The target was an AraC effector-binding domain-containing protein from the Terrabacteria group.

Target sequence: MSSQPIEIVELAPQRAVTIRRTVPQTDLGAFFMEIFPKLRGAIRAQGATPAGPRFARYYNGDPAAFDTEAGIPFTGSFMLTGDEIRVSKLPAGRAAKTVHVGPYHTLTEEYRRIEKWLAEEGHRPGEGPWESYLDDETKTPEKHLRTEVYWPIR

Starting minibinder sequence: DDLSDEEQDARDAALLARLRRQYEQVKEYLAENPNGPDARPLAAALFLTARRIRQVEERMRRRRRRRQ

Folding the sequences together gives this model.
Amino acid sequence: MSSQPIEIVELAPQRAVTIRRTVPQTDLGAFFMEIFPKLRGAIRAQGATPAGPRFARYYNGDPAAFDTEAGIPFTGSFMLTGDEIRVSKLPAGRAAKTVHVGPYHTLTEEYRRIEKWLAEEGHRPGEGPWESYLDDETKTPEKHLRTEVYWPIR
Amino acid sequence: DDLSDEEQDARDAALLARLRRQYEQVKEYLAENPNGPDARPLAAALFLTARRIRQVEERMRRRRRRRQ
């Protein structure tokens, strides 16, 4: 799979509608399959506008209880309705960024590459790396799937 | 943390055993299901679990060095 350069980028704040849950590894797929349609529907129901690709953000490494966040960036007004949906922000500031091109199962190597690169460049990794899905996997051959990977730096 | 070094070592050893088991389960599942609907979060989970294993291993190594 092709590897894109890793860059330090300065991110502007970006609001997103999100749901964050603690889920065991066995439930991760079901979680995202449930939540992304719910978030998409909520944006539409309130007349807000999607402002970027859906994303998954990870806050720990415990497979019995992954602290996991699904989100969709948006612009416009959004009123909380007392359900699980929150208005959150993807971090502003410095992050390491790269684009992974290829099947999703090869993303493990991408995260390791970024981790090693951060250490080699003398950057301290922050919490909560996330991945943004640029393509519709139902319409895009797996070898062409693009996934942006971001890792905040301290 | 009020635990003794021996209690912390035992706790970390138990944690490593669990993490390693779960890592291998995800690795095997992902190899058999490389393009399923859960492949993306499982690829991330595989990395995050491996990183956690390395962190616990390093914590145990630092504790042993202090005692020497």

All structures and binding changes described here came from computational assessment of predicted interfaces, and none was measured.

The first design carried L48W/R51M in the binder's second helix. L48 had packed against target Y58, while R51 had formed a salt bridge with target E115 and rested on W151. The pair was predicted to diminish binding sharply relative to the starting design, and no reliable pose emerged. Methionine cannot form the salt bridge and tryptophan may have crowded its site, but the effects could not be separated.

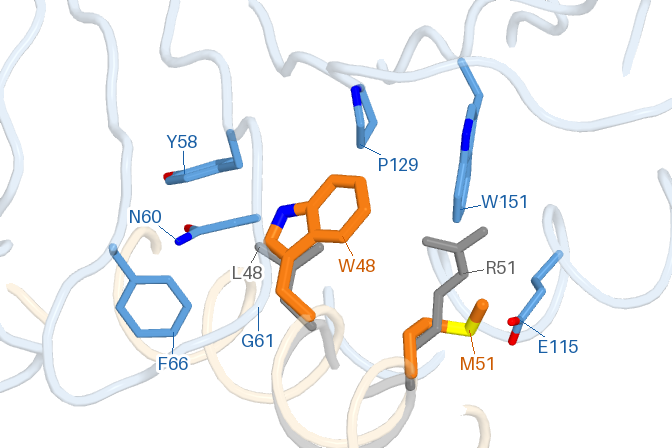
L48W/R51M laid onto the earlier pose near target Y58, E115 and W151, with old side chains gray, new ones orange and target residues blue. Here and below, any dashes link polar atoms that lie close in one sampled model; only those that persist from model to model count as bonds in the text.

F47D/R54D also altered the second helix. Binder F47 had lain against target T108, Y111, R112, E115 and W151, and binder R54 had paired with E115 while sitting near the like-charged R112. Predicted binding fell steeply, with no dependable placement of the binder. The edits removed a broadly packed ring and put negative charges near E115, probably trading attraction for repulsion.

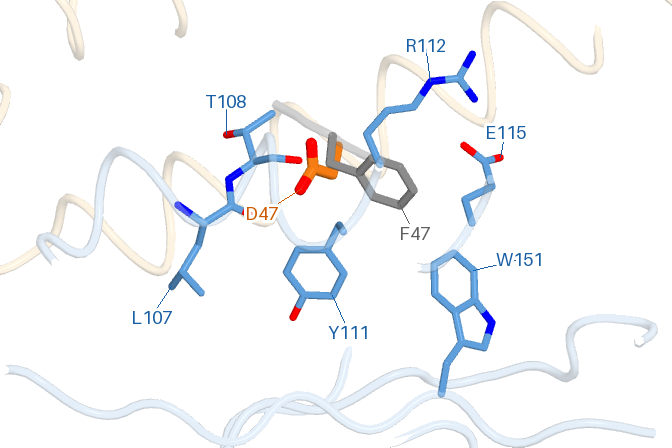
F47D laid onto the earlier pose among target T108, Y111, R112, E115 and W151.

In the first helix, R18Y/Q25T replaced an arginine salt-bridged to target D62 and a glutamine that only grazed the target's own Q25. This design was predicted to diminish binding. Y18 merely brushed target D62 and A64, and T25 made no lasting contact. Elsewhere, binder A39 gained target H105 and binder A43 lost target L107. The missing charge pair was the likeliest cause.

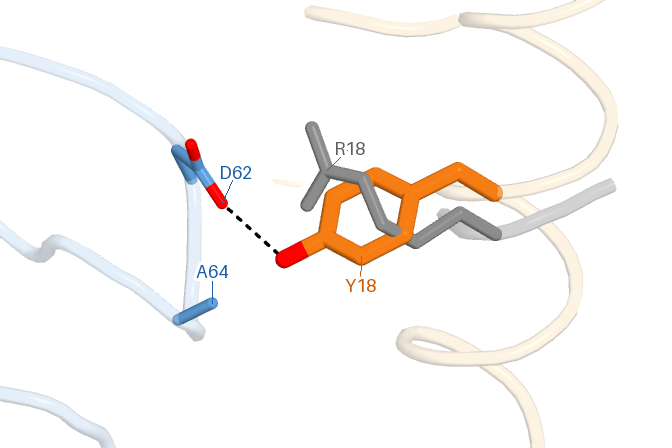
R18Y beside target D62 and A64.

N35D/L46Y changed a binder loop residue that had lightly touched target H105 and E142, and a second-helix leucine packed on target T108. The model predicted much weaker binding and could not settle on a pose. Aspartate may have been repelled by E142, or tyrosine may have been too bulky beside T108.

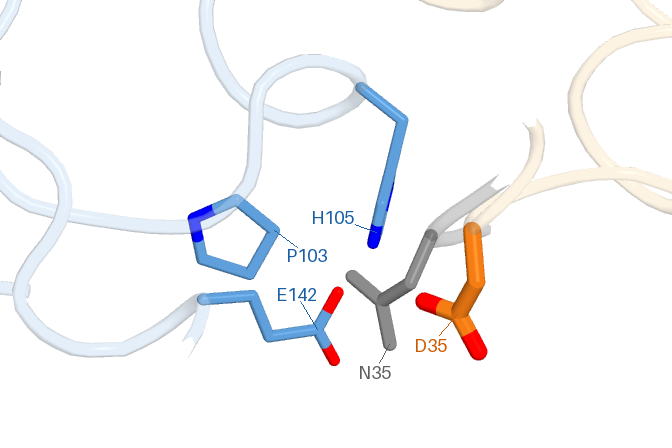
N35D near target P103, H105 and E142.

P34H/A45Y replaced the binder's loop proline on target H105 and a second-helix alanine on target F66. Together they were predicted to diminish binding greatly, leaving the complex unresolved. A tyrosine ring could have overfilled the space at F66, although losing the proline might also have loosened the loop.

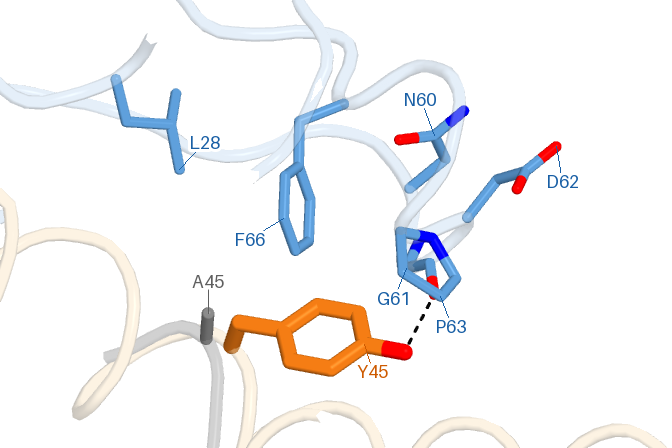
A45Y near target L28, G61, P63 and F66.

D38F/A44F placed two phenylalanines in the second helix, where D38 had skimmed target G29 and A44 had nestled against target Y58 and Y111. A large drop in binding was predicted, and no credible pose was found. An alanine lying against aromatic rings often has little spare room, which made crowding at position 44 a plausible explanation.

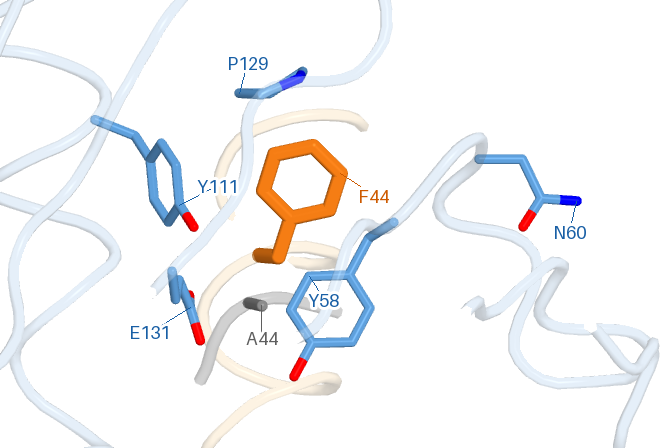
A44F among target Y58, Y111, P129 and E131.

F47L/L48H edited adjacent binder residues, the phenylalanine spanning the target patch from T108 to W151 and the leucine on target Y58. Binding was predicted to be far weaker, and the binder's position was uncertain. Leucine offers less surface than phenylalanine and histidine is more polar than leucine, so either could have weakened the hydrophobic packing.

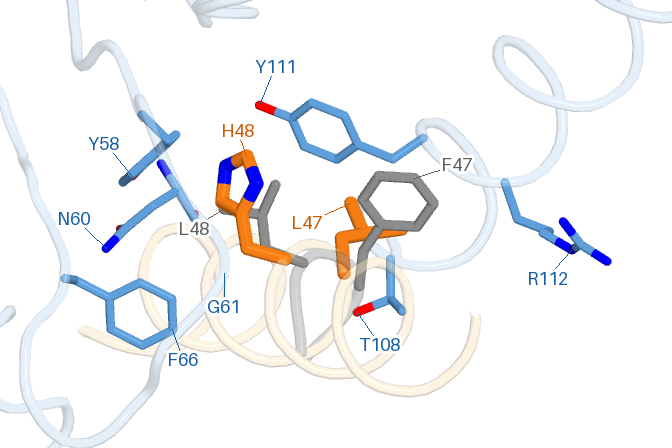
F47L/L48H laid onto the earlier pose near target Y58, F66, Y111 and R112.

R40P/L46E acted on the second helix. Binder R40 had packed on target Y104 and Y133 and paired with E137, but lay close to the positively charged target R54. Binder L46 had touched target T108. The combination was predicted to boost binding greatly and became the best design so far. P40 kept the tyrosine contacts, while E46 still packed on T108, hydrogen-bonded to it and formed a salt bridge with target R112. Binder Q22 gained a backbone hydrogen bond to target Q25, and binder L30 left target H105. Relief of repulsion, proline's fit in a helix's first turn and the new polar contacts could all have contributed.

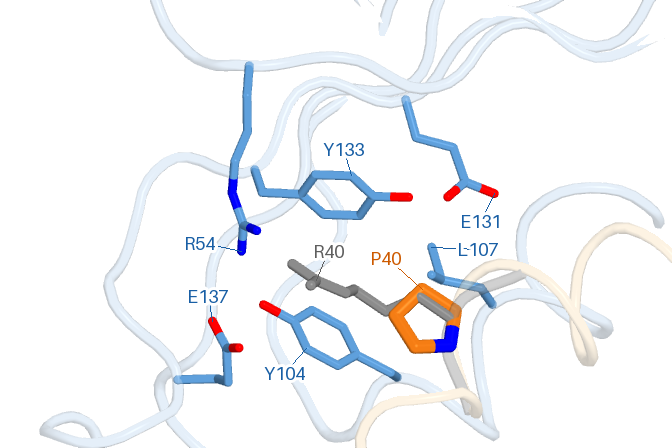
R40P near target R54, Y104, Y133 and E137.

On this new background, P41I/A44K replaced the binder proline on target L28 and F32 and the alanine on target Y58 and Y111. The edits were predicted to diminish binding severely and gave no trustworthy pose. As with phenylalanine earlier, a larger residue at position 44 may not have fitted, and lysine would also have brought charge into an aromatic site.

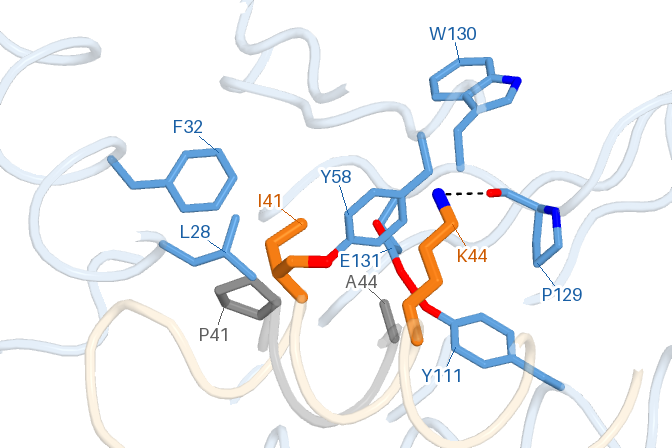
P41I/A44K near target L28, F32, Y58 and Y111.

R18P/P40G removed the binder arginine paired with target D62 and the proline on target Y104 and Y133. Predicted binding declined relative to the best design so far. P18 had no persistent contact, and G40 only grazed target Y58, Y104, L107 and E131. Binder P41 lost target L28, though binder A39 gained target H105. Lost charge pairing and thinner packing probably both mattered, and a proline within the first helix may have distorted it.

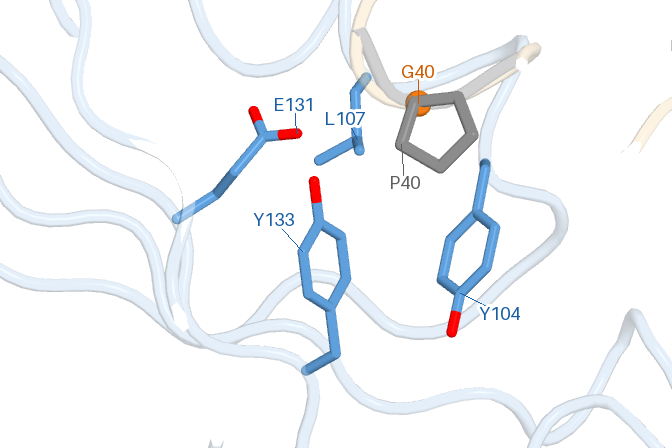
P40G near target Y104, L107, E131 and Y133.

E46V/F47K replaced the binder glutamate bonded to target T108 and R112 and the phenylalanine on target Y111, R112, E115 and W151. The prediction was for heavily diminished binding, with no well-defined pose. Valine could not supply the polar bonds, and lysine was presumably a poor substitute for a ring beside the positive R112.

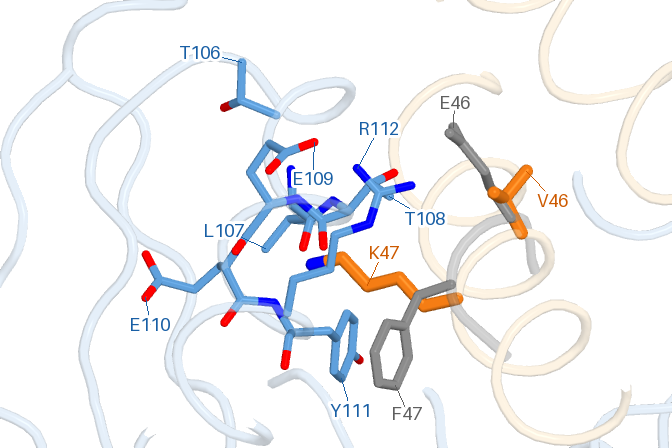
E46V/F47K laid onto the earlier pose near target T108, Y111 and R112.

Y29R/A45L changed a first-helix tyrosine with no stable target contact and the second-helix alanine on target F66. These edits were predicted to boost binding and were carried forward in the new best design so far. R29 packed on target T26, and L45 reached target Q25, G61 and P63 as well as F66. Binder V26, L30 and P37 gained packing, while binder L19 and R52 lost theirs and Q22 lost its backbone hydrogen bond. Leucine seemed to fill space that alanine had left open, although R29 may have shared the credit.

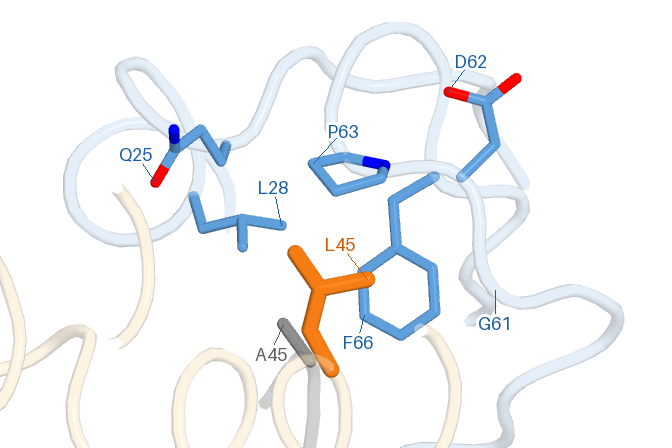
A45L among target Q25, G61, P63 and F66.

Q22L/A43K altered a first-helix glutamine on target P63 and a second-helix alanine that packed on target H105 and L107, with a backbone hydrogen bond to T108. The design was predicted to diminish binding strongly. L22 added target A64, and K43 added hydrogen bonds to the H105 backbone and T108 but no longer packed on L107. The salt bridge from binder E46 to target R112 disappeared, as did packing by binder L30 and P37. The long lysine may have shifted the binder, at a cost its new bonds did not repay.

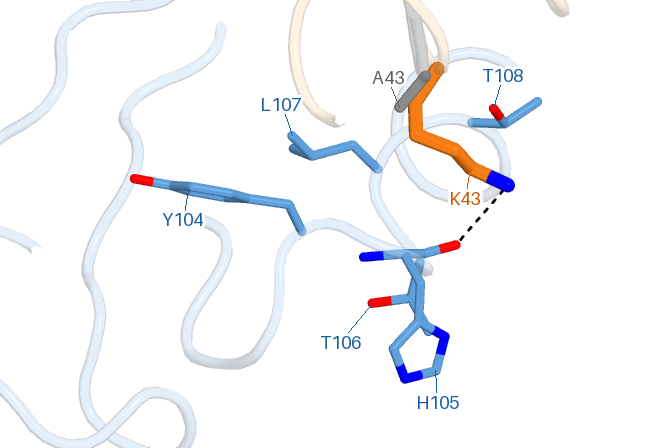
A43K beside target H105, L107 and T108.

R29Q/L45V revisited the binder arginine on target T26 and the leucine on target Q25, G61, P63 and F66. Weaker binding was predicted. Q29 made only glancing contact, V45 retained just P63 and F66, and binder P37, D38 and L42 lost packing around target L28 and G29. The shorter side chains apparently could not reach as much of the surface.

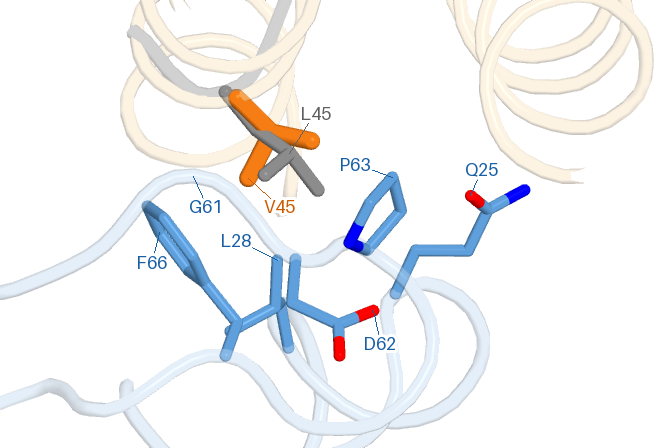
L45V near target Q25, G61, P63 and F66.

N35Q/P41V changed the binder's loop asparagine, by then hydrogen-bonded to target E142, and the proline on target L28, F32 and Y58. Predicted binding was essentially unchanged, and the edits were not kept. Q35 preserved the hydrogen bond and packed on E142, while V41 added target F66. These gains may have been offset as binder P37 left target G29 and binder L42 left target L28. The tolerance of valine suggested that A44K had been the main problem in P41I/A44K.

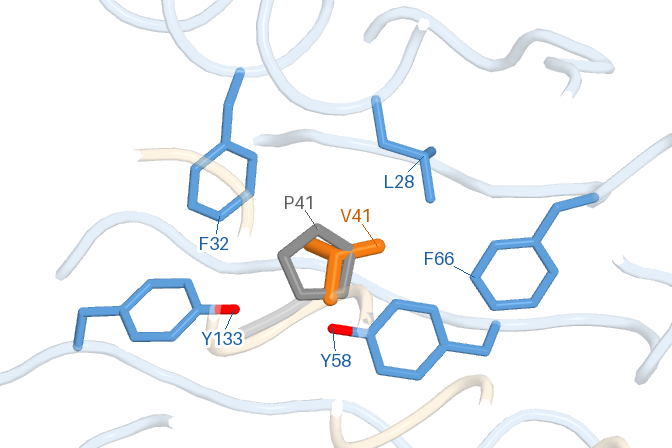
P41V among target L28, F32, Y58 and F66.

P37N/P41W replaced the binder's loop proline on target G29 and M33 and the second-helix proline on target L28, F32 and Y58. The pair was predicted neither to boost nor to diminish binding appreciably, so the best design so far stood. N37 kept only M33, whereas W41 held the old contacts, added G29 and hydrogen-bonded to target Y133. Binder L19 gained target D62 and binder L42 lost target L28. Position 41 appeared to have room for a large ring, though filling it brought no net gain in this pairing.

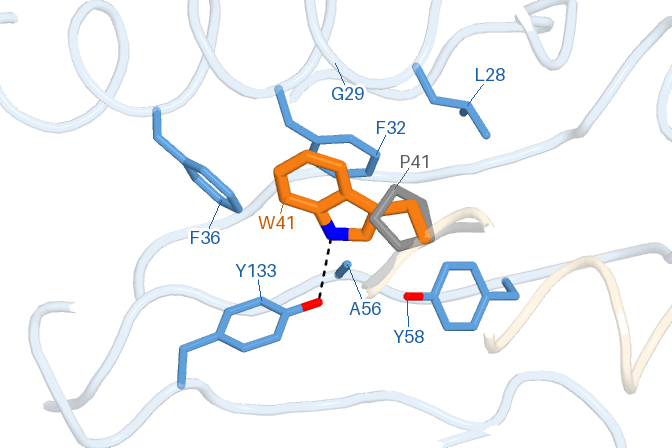
P41W among target L28, G29, F32, Y58 and Y133.

Q25E/L48F changed the binder glutamine that grazed target Q25 and the leucine on target Y58 and F66. The model predicted about the same binding, and neither edit was retained. E25 stayed at the margin of the interface. F48 kept Y58 and exchanged F66 for target Y111, P129 and W151, while binder L42 lost target L28. The ring seemed to trade one hydrophobic fit for a comparable one.

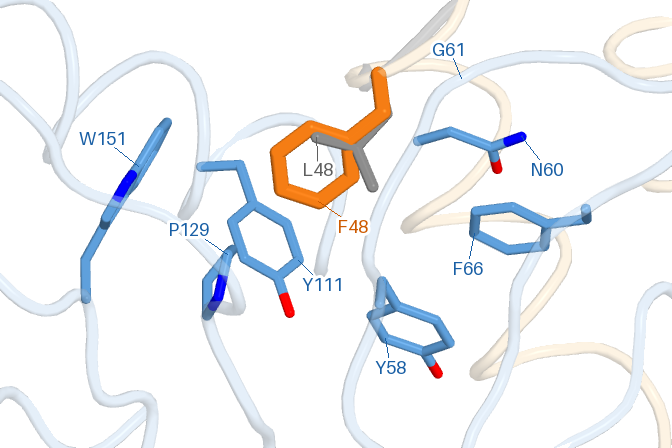
L48F among target Y58, F66, Y111, P129 and W151.

A39W/P40I edited the start of the second helix, where A39 had brushed target Y104 and H105 and P40 had packed on target Y104 and Y133. This was predicted to diminish binding. W39 packed on Y104 and I40 kept both tyrosines, but binder P37 and D38 lost target G29 and L28, respectively. Binder R29 swapped packing on target T26 for hydrogen bonds to target Q25. The edited residues' own contacts did not explain the decline, which may have reflected a shift of the neighboring backbone.

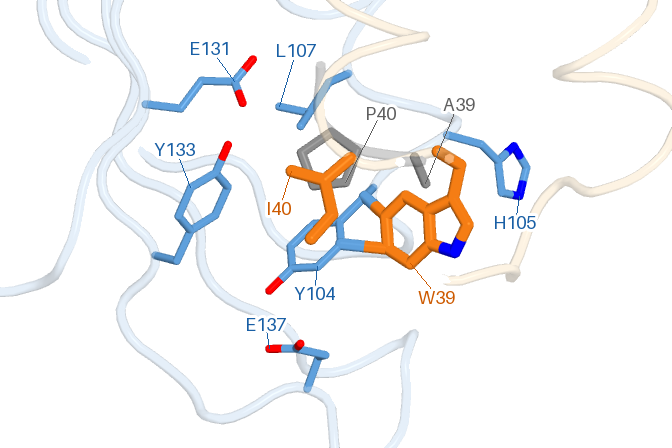
A39W/P40I near target Y104, H105 and Y133.

The best design overall carried Y29R/R40P/A45L/L46E. It had a confidently modelled interface and was predicted to bind far better than the starting design.

Final sequence: DDLSDEEQDARDAALLARLRRQYEQVKERLAENPNGPDAPPLAALEFLTARRIRQVEERMRRRRRRRQ

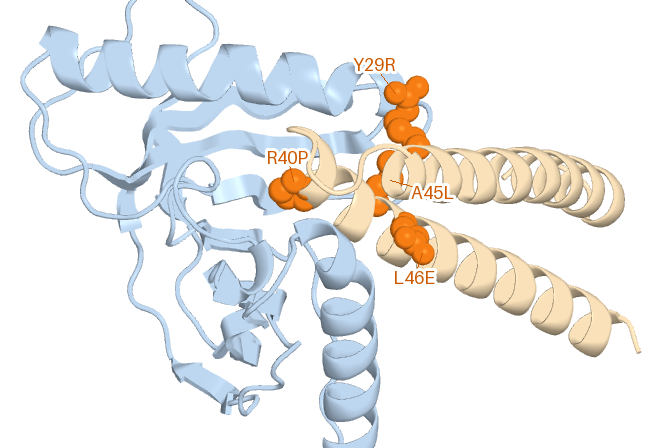
The final complex, with the target pale blue, the binder pale orange and side chains that differ from the start shown as orange spheres.

The predictions favored an interface carried by the binder's second helix, although pairing of edits left each position's role an inference. They favored a small alanine at binder position 43, against target H105 and L107, and at 44, against target Y58 and Y111. Leucine suited position 45 by target P63 and F66, and phenylalanine suited 47 by target Y111 and W151. Proline was preferred at 40, on target Y104 and Y133. Other hydrophobic sites were more permissive, with proline, valine or tryptophan accepted at 41 and leucine or phenylalanine at 48.

Around this core, the predictions favored complementary charges: binder E46 for target R112, binder R51 and R54 for target E115, and binder R18 for target D62. Arginine at 29 added a peripheral contact with target T26. They argued against enlarging positions 43 or 44, placing tyrosine at 45 or 46, replacing F47, putting acidic residues near target E115 and giving up the salt bridges of the final design. Extra contacts at an edited residue did not reliably boost predicted binding when neighboring contacts were lost.